Substitutions in an antibody Fv directed at a Flavobacteriales protein

The starting design is an antibody Fv that sits across the strands and loops of its target, a T9SS type A sorting domain-containing protein from a Flavobacteriales bacterium. All structures and binding changes here come from computation, not experiment.

Target sequence: MKRTLPHLLRSVSLLSLLAISAPAFSGSGECKTTANMNVQCSRASALLQIHVGNCKKIGKVVMQITDTQGRVLYREEGKAMTGELVRRLDKGVFPRGTHTLTVVAKDFAITQRFTIE

Starting design: VH: EVQLQESGPSLVKPSQTLSLTCSVTGDSIEYYNSSWIRKFPGNKLEYMGYILYRGYTQYHPSLKSRISITRDTSKNQHYLQLSSVTTEDTATYYCANGNGFYWGEGTLVTVSA VL: DIVLTQSPATLSVTPGDSVSLSCRASQSVNDELHWYQQKSHESPRLLIKYATELESGIPSRFSGSGSGTDFTLSINSVETEDFGMYFCQQLRIFPFTFGGGTKLEIK

The predicted pose of the binder on its target:
Amino acid sequence: MKRTLPHLLRSVSLLSLLAISAPAFSGSGECKTTANMNVQCSRASALLQIHVGNCKKIGKVVMQITDTQGRVLYREEGKAMTGELVRRLDKGVFPRGTHTLTVVAKDFAITQRFTIE
Amino acid sequence: EVQLQESGPSLVKPSQTLSLTCSVTGDSIEYYNSSWIRKFPGNKLEYMGYILYRGYTQYHPSLKSRISITRDTSKNQHYLQLSSVTTEDTATYYCANGNGFYWGEGTLVTVSA
Amino acid sequence: DIVLTQSPATLSVTPGDSVSLSCRASQSVNDELHWYQQKSHESPRLLIKYATELESGIPSRFSGSGSGTDFTLSINSVETEDFGMYFCQQLRIFPFTFGGGTKLEIK
């Protein structure tokens, strides 16, 4: 069963880029929390959804998608004005199989494996 | 097949800069992340850092003030520079691609007066 | 930094024995854990990717299991060529750390 993400999800992504204000505590105190990332790749959606969270402002970010041999298939630069980044990509531009997403920012780098069925 | 080979000095004096070259054959390094890893006496491994497209780098926090990883895709090489070395930097240095999926043969670097 | 604790530090066995090597992470690394073999005077050789995926060309007597924080490398019927060092590495969160290793040696 295929599901397409409605326009609302794209609007949510744009709101993230429009600098949704961070809590007053963003970057205050000791930021020792490890960054986190969740990659959603449902068979029911035409979209690959990427959600990155960090206790500090993410800022400039680089994203790469690699195959199982470590070969780069996709590269993108982005910017997040808060500690949260949401990105949605068209699954159809990627081959089926296992991939790894790498997200690199000033203060962290995090990877996650995902599969396109 | 992707193959990697380290080259550079085997002996470096304290306070000098260690410079190593990784030569890659079998595929273009532009399609991989390029990294350096070292193994200390006593079998401890440390992922020193990597460089990805457009020169973006991530360096191990303990090395951040002293390390530089660069590359030249036209020569299919990537490079390590580690400044202000001490005897604690004595290790076997490996270059690697694809987050450590392809490793060079390694080169022992000794730091001594 | 994510600490990987490998146990035992040394495992003495006779060829033909089956063994399990442990790697425990200080926080979840999902399935982003890899296993390497390193023999004397050689570079590390990738055995298992993503906790469970056998690398091409590696004998099927090697297998990996686990996710999150607890991972196991298993060798069914150890052969003489299998003696050496075994390392786990997490590739989830930089810096990408290695375990301290397990030495597999002949009894």
């Amino acid at each position: 069963m295929k599901r397409t993400l409605p326009h609302l999800l794209r609007s949510v992504s744009l709101l993230s880029l429009l600098a949704i204000s961070a809590p007053a505590f963003s970057g205050s105190g000791e930021c020792k929390t490890t960054a986190n990332m969740n990659v959603q790749c449902s068979r029911a959606s035409a979209l690959l959804q990427i959600h990155v969270g960090n206790c500090k402002k993410i800022g400039k970010v680089v994203m790469q998608i690699t195959d199982t041999q470590g070969r780069v298939l996709y590269r993108e630069e982005g910017k997040a004005m808060t500690g949260e980044l949401v990105r949605r990509l068209d699954k159809g531009v990627f081959p089926r199989g296992t991939h790894t997403l790498t997200v690199v920012a000033k203060d962290f780098a995090i990877t996650q494996r995902f599969t396109i069925e | 097949e992707v193959q990697l080979q380290e080259s550079g000095p085997s002996l470096v004096k304290p306070s000098q800069t260690l410079s190593l070259t990784c030569s890659v054959t079998g595929d273009s390094i532009e399609y991989y992340n390029s990294s350096w890893i070292r193994k200390f006496p006593g079998n401890k491994l440390e992922y020193m850092g990597y460089i990805l497209y457009r020169g973006y780098t991530q360096y191990h926090p303990s090395l951040k003030s002293r390390i530089s990883i660069t590359r030249d895709t036209s020569k299919n090489q990537h490079y390590l520079q580690l400044s202000s070395v001490t005897t604690e930097d004595t290790a076997t240095y490996y270059c690697a691609n694809g987050n450590g999926f392809y490793w060079g043969e390694g080169t022992l670097v000794t730091v001594s007066a | 930094d994510i600490v990987l604790t490998q146990s035992p530090a040394t495992l003495s066995v006779t060829p033909g024995d089956s063994v399990s090597l442990s790697c425990r992470a200080s926080q979840s690394v999902n399935d982003e854990l890899h296993w390497y073999q390193q023999k004397s005077h050689e570079s590390p050789r990738l055995l298992i990717k993503y906790a469970t995926e056998l690398e091409s060309g590696i004998p099927s007597r090697f297998s990996g299991s686990g996710s999150g924080t607890d991972f196991t490398l298993s060798i069914n019927s150890v052969e003489t060529e299998d003696f050496g060092m075994y390392f786990c590495q997490q590739l989830r969160i930089f810096p990408f750390t290695f375990g301290g290793g397990t030495k597999l040696e002949i009894k």

Binder residues are marked HC (heavy chain) or LC (light chain) and numbered sequentially along each chain; unmarked residues belong to the target. The heavy chain covers the loop from Gln69 to Val72 and the strand residues Val62, Gln64, Arg75 and Glu77. The light chain follows the strand from Ala109 to Arg113, pairing with its backbone through CDR-L3. Each mutant is made from and compared with the baseline, the best design so far.

1. Problem: HC Asn99, in CDR-H3, makes no lasting contact with the target. Is the HC Asn99 to Asp mutant predicted to bind more strongly or more weakly than the baseline? Solution: More strongly, and it becomes the baseline. The aspartate only grazes Thr66 and Gly70, but HC Phe101 now meets Gly70 and HC Tyr102 hydrogen-bonds to the Gln69 backbone. HC Tyr53 loses touch with Gln64 and the Glu76 backbone. The benefit may be indirect, through a better-seated CDR-H3.

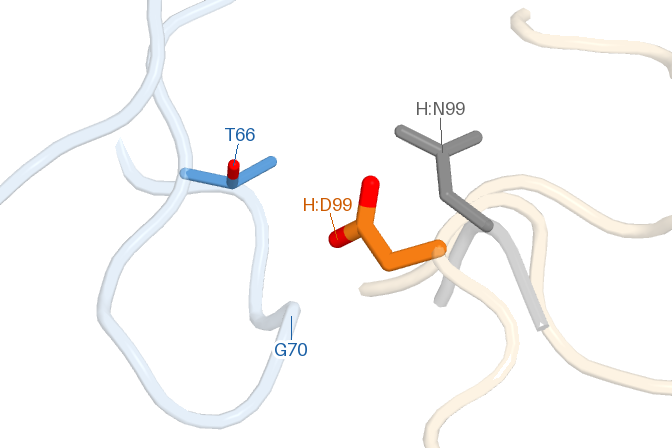
HC Asn99 to Asp near Thr66 and Gly70, with the old side chain gray, the new one orange and target residues blue. Dashes in these pictures mark polar contacts in a single prediction; a bond that most other predictions lack is treated as absent in the text.

2. Problem: LC Ile93, in CDR-L3, rests against Thr34 and Ile110. How does LC Ile93 to Leu affect the modelled bound state? Solution: It stabilises it, and the substitution is kept. Leucine holds Ile110 but leaves Thr34, while neighbouring LC Arg92 gains a hydrogen bond to Asn36. Moving the side-chain branch away from the backbone may let the loop fit better.

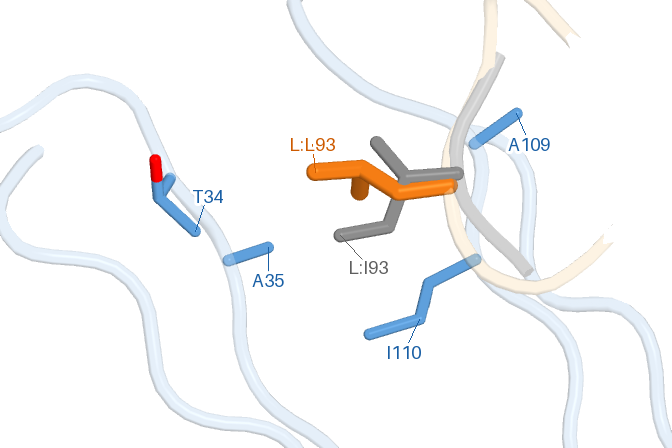
LC Ile93 to Leu, with Thr34, Ala35, Ala109 and Ile110.

3. Problem: HC Tyr53, in CDR-H2, lies against Val62, Arg75 and Glu77. Could HC Tyr53 to Met boost affinity? Solution: No, predicted binding stays about level, and the tyrosine remains. Methionine keeps Arg75 and trades the other partners for Leu9 and Val72. A flexible hydrophobic chain apparently finds enough surface to replace the ring.

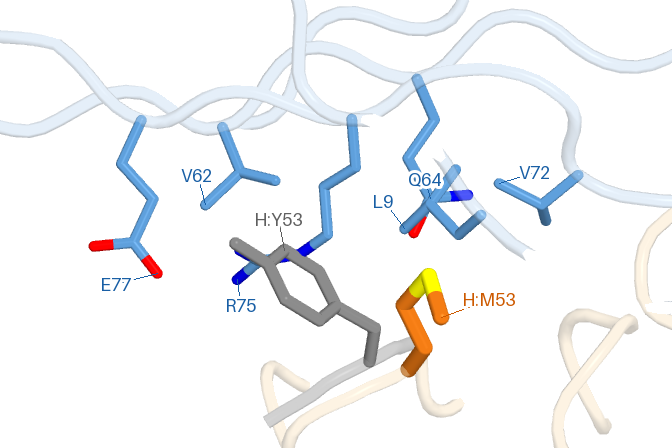
HC Tyr53 to Met, with Leu9, Val62, Val72, Arg75 and Glu77.

4. Problem: HC Tyr102, in CDR-H3, leans on Gln69 and hydrogen-bonds to its backbone. Is the HC Tyr102 to Ile mutant a stronger or weaker binder? Solution: Weaker, by prediction, so it is set aside. Isoleucine hardly reaches Gln69, and HC Phe101 loses Gln69 and Gly70. The tyrosine's length and hydrogen bond probably hold CDR-H3 against this target loop.

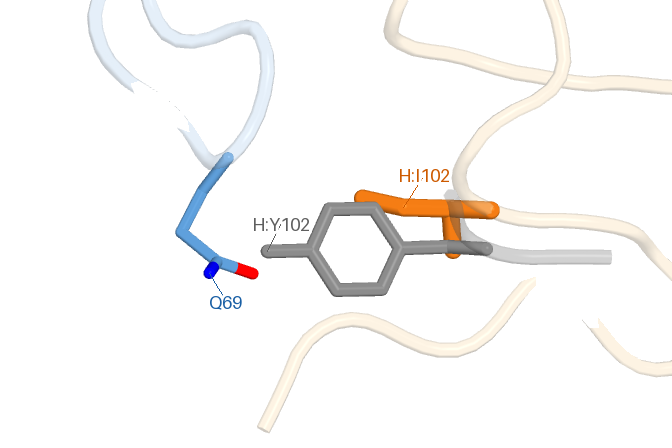
HC Tyr102 to Ile beside Gln69.

5. Problem: LC Glu32, in CDR-L1, contacts Gln112 and hydrogen-bonds to Thr111 and the Arg113 backbone. What does LC Glu32 to Val do to the bound state? Solution: The bound state is predicted to be stabilised, making this the new baseline. Valine simply rests on Thr111, and LC Asp31 no longer lies against Arg113. The glutamate's hydrogen bonds may not have repaid the cost of taking a charge out of water.

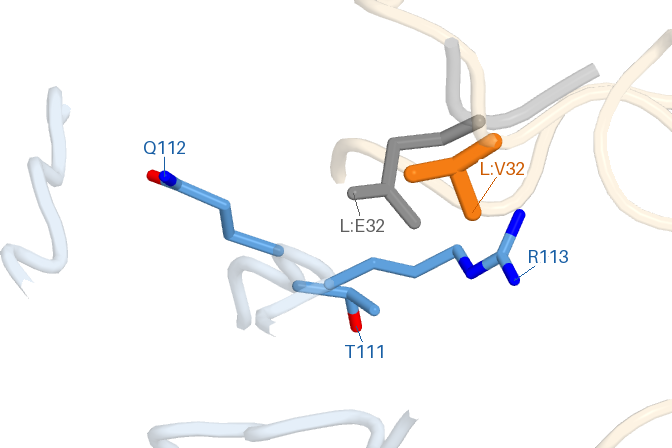
LC Glu32 to Val, with Thr111, Gln112 and Arg113.

6. Problem: HC Asn33 in CDR-H1 hydrogen-bonds to Gln64, while in CDR-H3, HC Asn97 brushes Gly70 and HC Tyr102 bonds to the Gln69 backbone. Could HC Asn33 to Gly, HC Asn97 to His and HC Tyr102 to Leu together boost binding? Solution: No, predicted binding falls sharply, and all are discarded. None of the new residues keeps a lasting contact. HC Asp27 loses its salt bridge to Arg71, and HC Arg54 comes close to the like-charged Arg75. Losing the tyrosine plausibly contributes, as in mutant 4, but the effects cannot be separated.

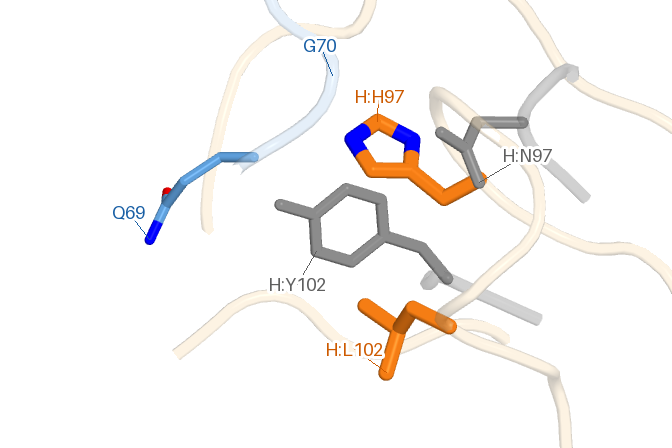
HC Tyr102 to Leu and HC Asn97 to His, with Gln69 and Gly70.

7. Problem: HC Arg54, in CDR-H2, forms a salt bridge with Glu77. Is the HC Arg54 to Lys mutant stronger or weaker than the baseline? Solution: Neither; its predicted binding is about on par, and the baseline stands. Lysine keeps the salt bridge, although HC Leu52 loses Val104 and HC Tyr53 loses a hydrogen bond to Glu77. Either positive side chain seems to serve.

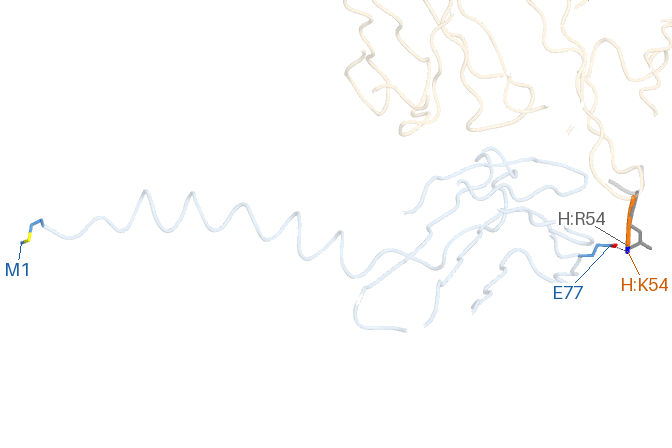
HC Arg54 to Lys, with Met1 and Glu77.

8. Problem: LC Leu91, in CDR-L3, hydrogen-bonds to Thr111 through its own backbone. How would you characterise the impact of LC Leu91 to Glu on the bound state? Solution: The modelled complex is destabilised, so leucine stays. The backbone bond survives, and the small contact changes around Glu77 do not explain the loss. A charge may be poorly accommodated at this position, which typically lies close to the junction of the antibody chains.

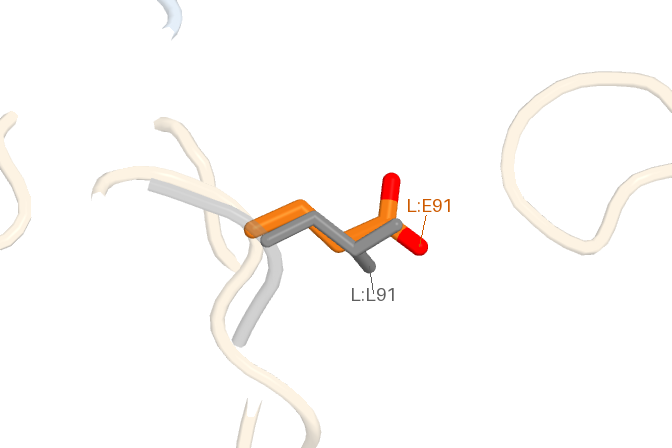
LC Leu91 to Glu, with no target residue near enough to be drawn.

9. Problem: LC Phe94, in CDR-L3, lies against Ala109 and pairs with it backbone to backbone. Could LC Phe94 to Tyr raise affinity? Solution: No, binding is expected to stay level, and the baseline is unchanged. Tyrosine preserves both interactions, though LC Arg92 loses its bond to Asn36. The added hydroxyl finds no target partner and seems to offer little.

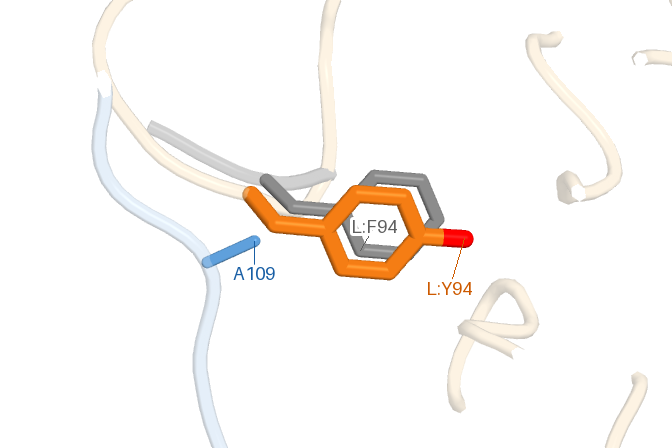
LC Phe94 to Tyr beside Ala109.

10. Problem: HC Tyr32, in CDR-H1, covers Gly70 and Arg71. Does HC Tyr32 to Gln give a stronger or weaker binder? Solution: A weaker one in the prediction, and it is dropped. Glutamine hydrogen-bonds to the Gln69 backbone but gives up the ring's contacts. Glycine leaves the target backbone exposed, which probably suits a flat aromatic face better than a slim polar chain.

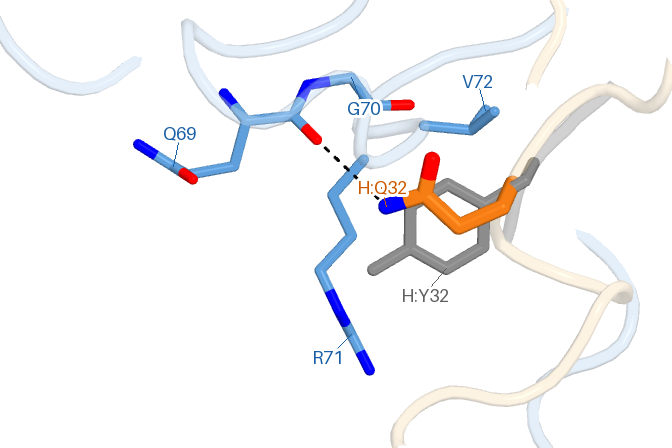
HC Tyr32 to Gln, with Gln69, Gly70, Arg71 and Val72.

11. Problem: In CDR-H2, HC Arg54 pairs with Glu77, and HC Gln58 touches Val104 and Ala109 and bonds to the Ala105 backbone. LC Phe96, in CDR-L3, has no lasting target contact. How do HC Arg54 to Lys, HC Gln58 to Leu and LC Phe96 to Tyr together affect the bound state? Solution: They are predicted to stabilise it, and all enter the baseline. Lysine keeps the salt bridge, leucine settles against Asp107, Phe108 and Ala109, and tyrosine skims Thr102, Ala109 and Thr111. Lysine alone was neutral, which suggests the gain involves the other substitutions, but neither is isolated.

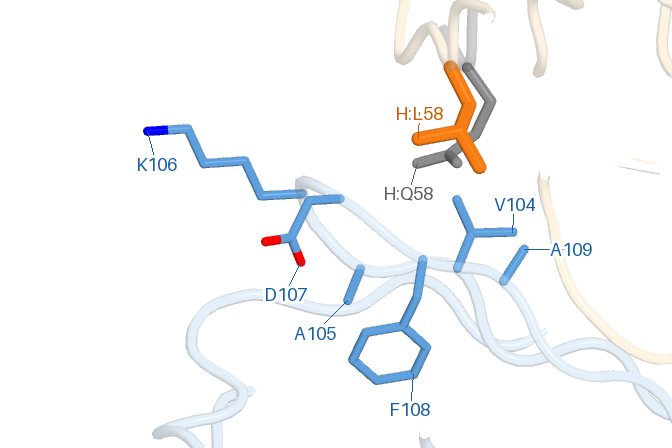
HC Gln58 to Leu, with the target stretch from Val104 to Ala109.

12. Problem: HC Leu52, in CDR-H2, nestles against Val62, Gln64 and Val104. Could HC Leu52 to Asn strengthen binding? Solution: No, predicted binding is much weaker, and leucine is retained. Asparagine makes only glancing contact with Val62 and Gln64, and HC Leu58 loses Asp107, Phe108 and Ala109. The valines form a hydrophobic patch that a polar amide likely covers poorly, loosening the surrounding loop too.

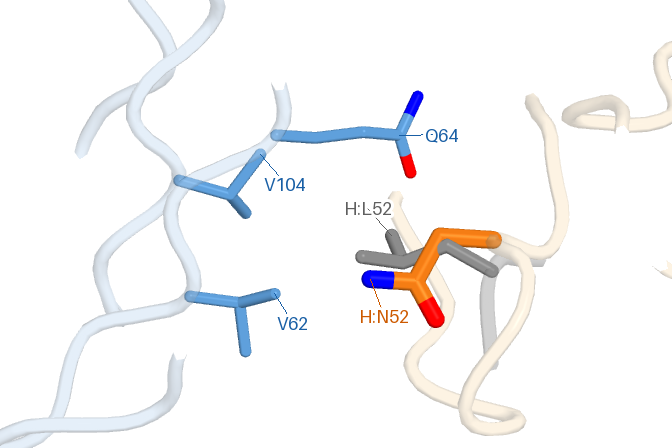
HC Leu52 to Asn, with Val62, Gln64 and Val104.

13. Problem: HC Asp27 in CDR-H1 forms a salt bridge with Arg71. HC Tyr56 in CDR-H2 touches Val62 and hydrogen-bonds to Glu77, and HC Phe101 in CDR-H3 lies on Gln69 and Gly70. Is a mutant combining HC Asp27 to Thr, HC Tyr56 to Arg and HC Phe101 to Trp stronger or weaker? Solution: It is computed to be weaker and is not kept. The binder shifts on the target. Threonine has no lasting contact, arginine keeps Val62 and bonds to the Ala105 backbone, and tryptophan retains only Gln69. HC Lys54 also loses its salt bridge to Glu77. Lost charge pairing may contribute, but no single substitution can be blamed.

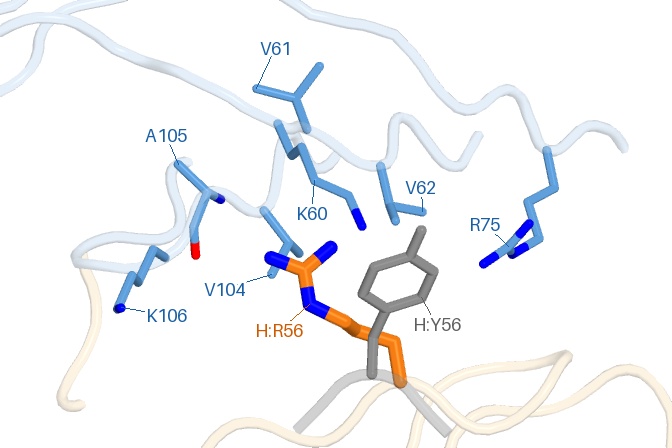
HC Tyr56 to Arg, with Lys60, Val62, Arg75, Val104 and Ala105.

14. Problem: LC Leu91 still meets Thr111 through a backbone hydrogen bond. What is the impact of LC Leu91 to Tyr on the bound state? Solution: Its predicted stability is essentially unaltered, so the baseline holds. Tyrosine keeps the bond and lays its ring against Thr111. Taken with mutant 8, this suggests the position accepts extra bulk more readily than negative charge.

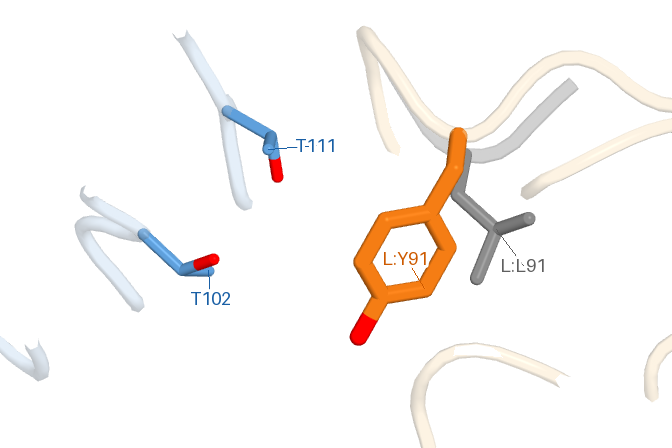
LC Leu91 to Tyr, with Thr102 and Thr111.

15. Problem: LC Arg92, in CDR-L3, lies along Ile110, hydrogen-bonds to Asn36 and the backbones of Met37 and Thr111, and pairs its own backbone with Thr111. Could LC Arg92 to Gln boost affinity? Solution: No, it is predicted to reduce binding and is passed over. Glutamine keeps the Thr111 bonds but loses Asn36, Met37 and Ile110. It is probably too short to span both target strands.

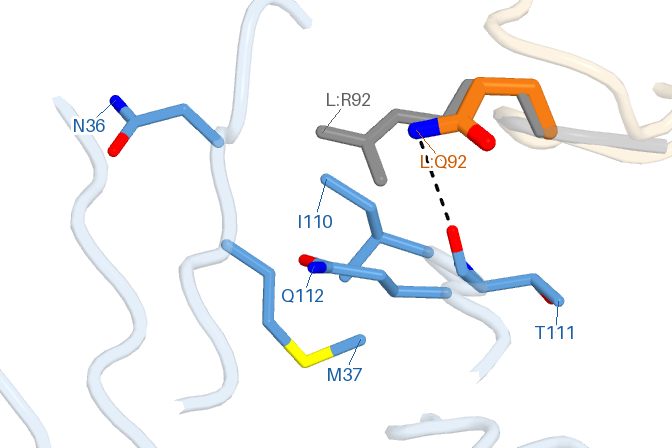
LC Arg92 to Gln, with Asn36, Met37, Ile110, Thr111 and Gln112.

16. Problem: With LC Arg92 linking Asn36 and Met37 to Ile110 and Thr111, is the LC Arg92 to Ile mutant stronger or weaker than the baseline? Solution: Weaker, according to the prediction, so arginine stays. Only the backbone pairing with Thr111 remains. Since polar and hydrophobic replacements both fall short, the site appears to need arginine's reach and hydrogen-bond donors.

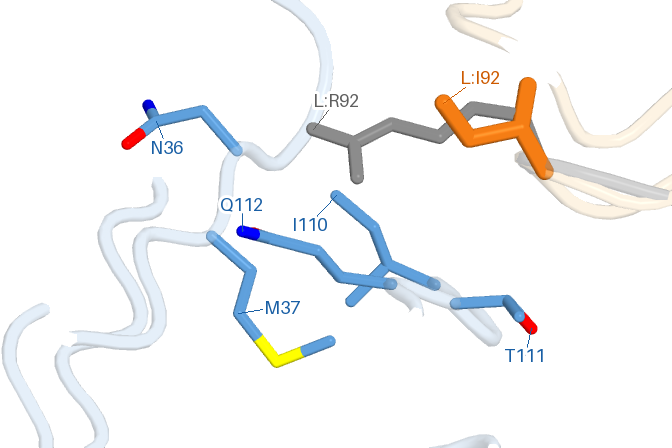
LC Arg92 to Ile, with Asn36, Met37, Ile110, Thr111 and Gln112.

17. Problem: HC Asn33, in CDR-H1, hydrogen-bonds to Gln64. How does HC Asn33 to Pro affect the bound state? Solution: The modelled complex is about as stable as before, and asparagine remains. Proline loses the bond and only brushes Gln64 and Val72. The bond may be worth little, or proline's rigidity may offset its loss.

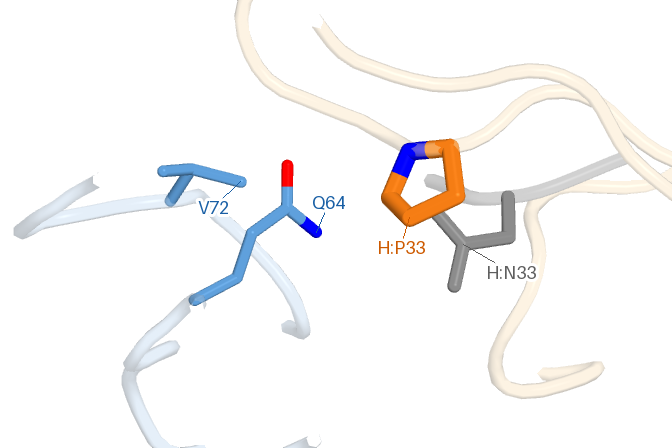
HC Asn33 to Pro, with Gln64 and Val72.

18. Problem: HC Leu58, in CDR-H2, rests against Asp107, Phe108 and Ala109. Could HC Leu58 to Pro improve binding? Solution: No, predicted binding stays level, and the baseline is kept. Proline touches Val104 instead, and HC Tyr56 gains contacts with Val61 and Val104. Meanwhile HC Lys54 loses its salt bridge and HC Glu30 its backbone bond to Arg75. The gains and losses seem to cancel.

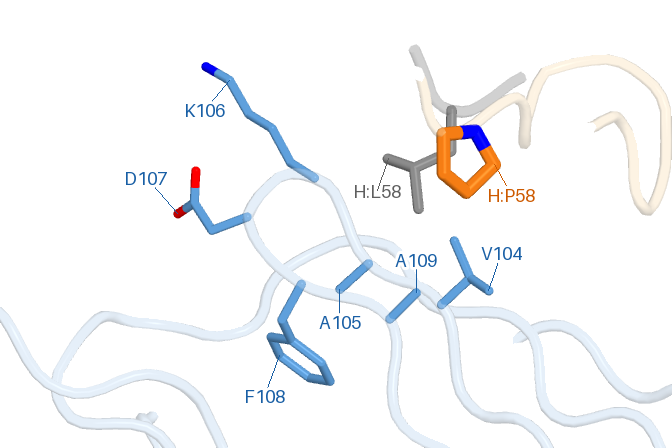
HC Leu58 to Pro, with the target stretch from Val104 to Ala109.

The best design overall is mutant 11, predicted to bind far better than the start, with a confidently modelled interface. It carries HC Arg54 to Lys, HC Gln58 to Leu, HC Asn99 to Asp, LC Glu32 to Val, LC Ile93 to Leu and LC Phe96 to Tyr.

Final design: VH: EVQLQESGPSLVKPSQTLSLTCSVTGDSIEYYNSSWIRKFPGNKLEYMGYILYKGYTLYHPSLKSRISITRDTSKNQHYLQLSSVTTEDTATYYCANGDGFYWGEGTLVTVSA VL: DIVLTQSPATLSVTPGDSVSLSCRASQSVNDVLHWYQQKSHESPRLLIKYATELESGIPSRFSGSGSGTDFTLSINSVETEDFGMYFCQQLRLFPYTFGGGTKLEIK

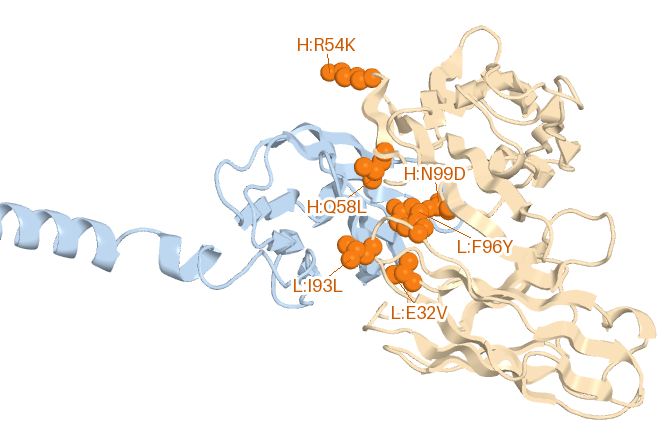
The whole final complex, with the target pale blue, the binder pale orange and side chains that differ from the start as orange spheres.

What does this target want from a binder? On the heavy-chain side, the predictions favor a hydrophobic leucine at HC 52 over Val62 and Val104, and tyrosines at HC 32 and HC 102 against the Gln69 to Arg71 loop, with aspartate nearby at HC 99. Arginine and lysine serve equally at HC 54, opposite Glu77, and there is some latitude at HC 33, 53 and 58.

On the light-chain side, they favor backbone pairing with Ala109 and Thr111, arginine at LC 92 reaching Asn36 and Met37, leucine at LC 93 on Ile110, and a small nonpolar residue at LC 32 on Thr111. Either phenylalanine or tyrosine suits LC 94. The changes they disfavor are a polar residue at HC 52, loss of the rings at HC 32 and HC 102, a shorter side chain at LC 92, and glutamate at LC 32 or LC 91.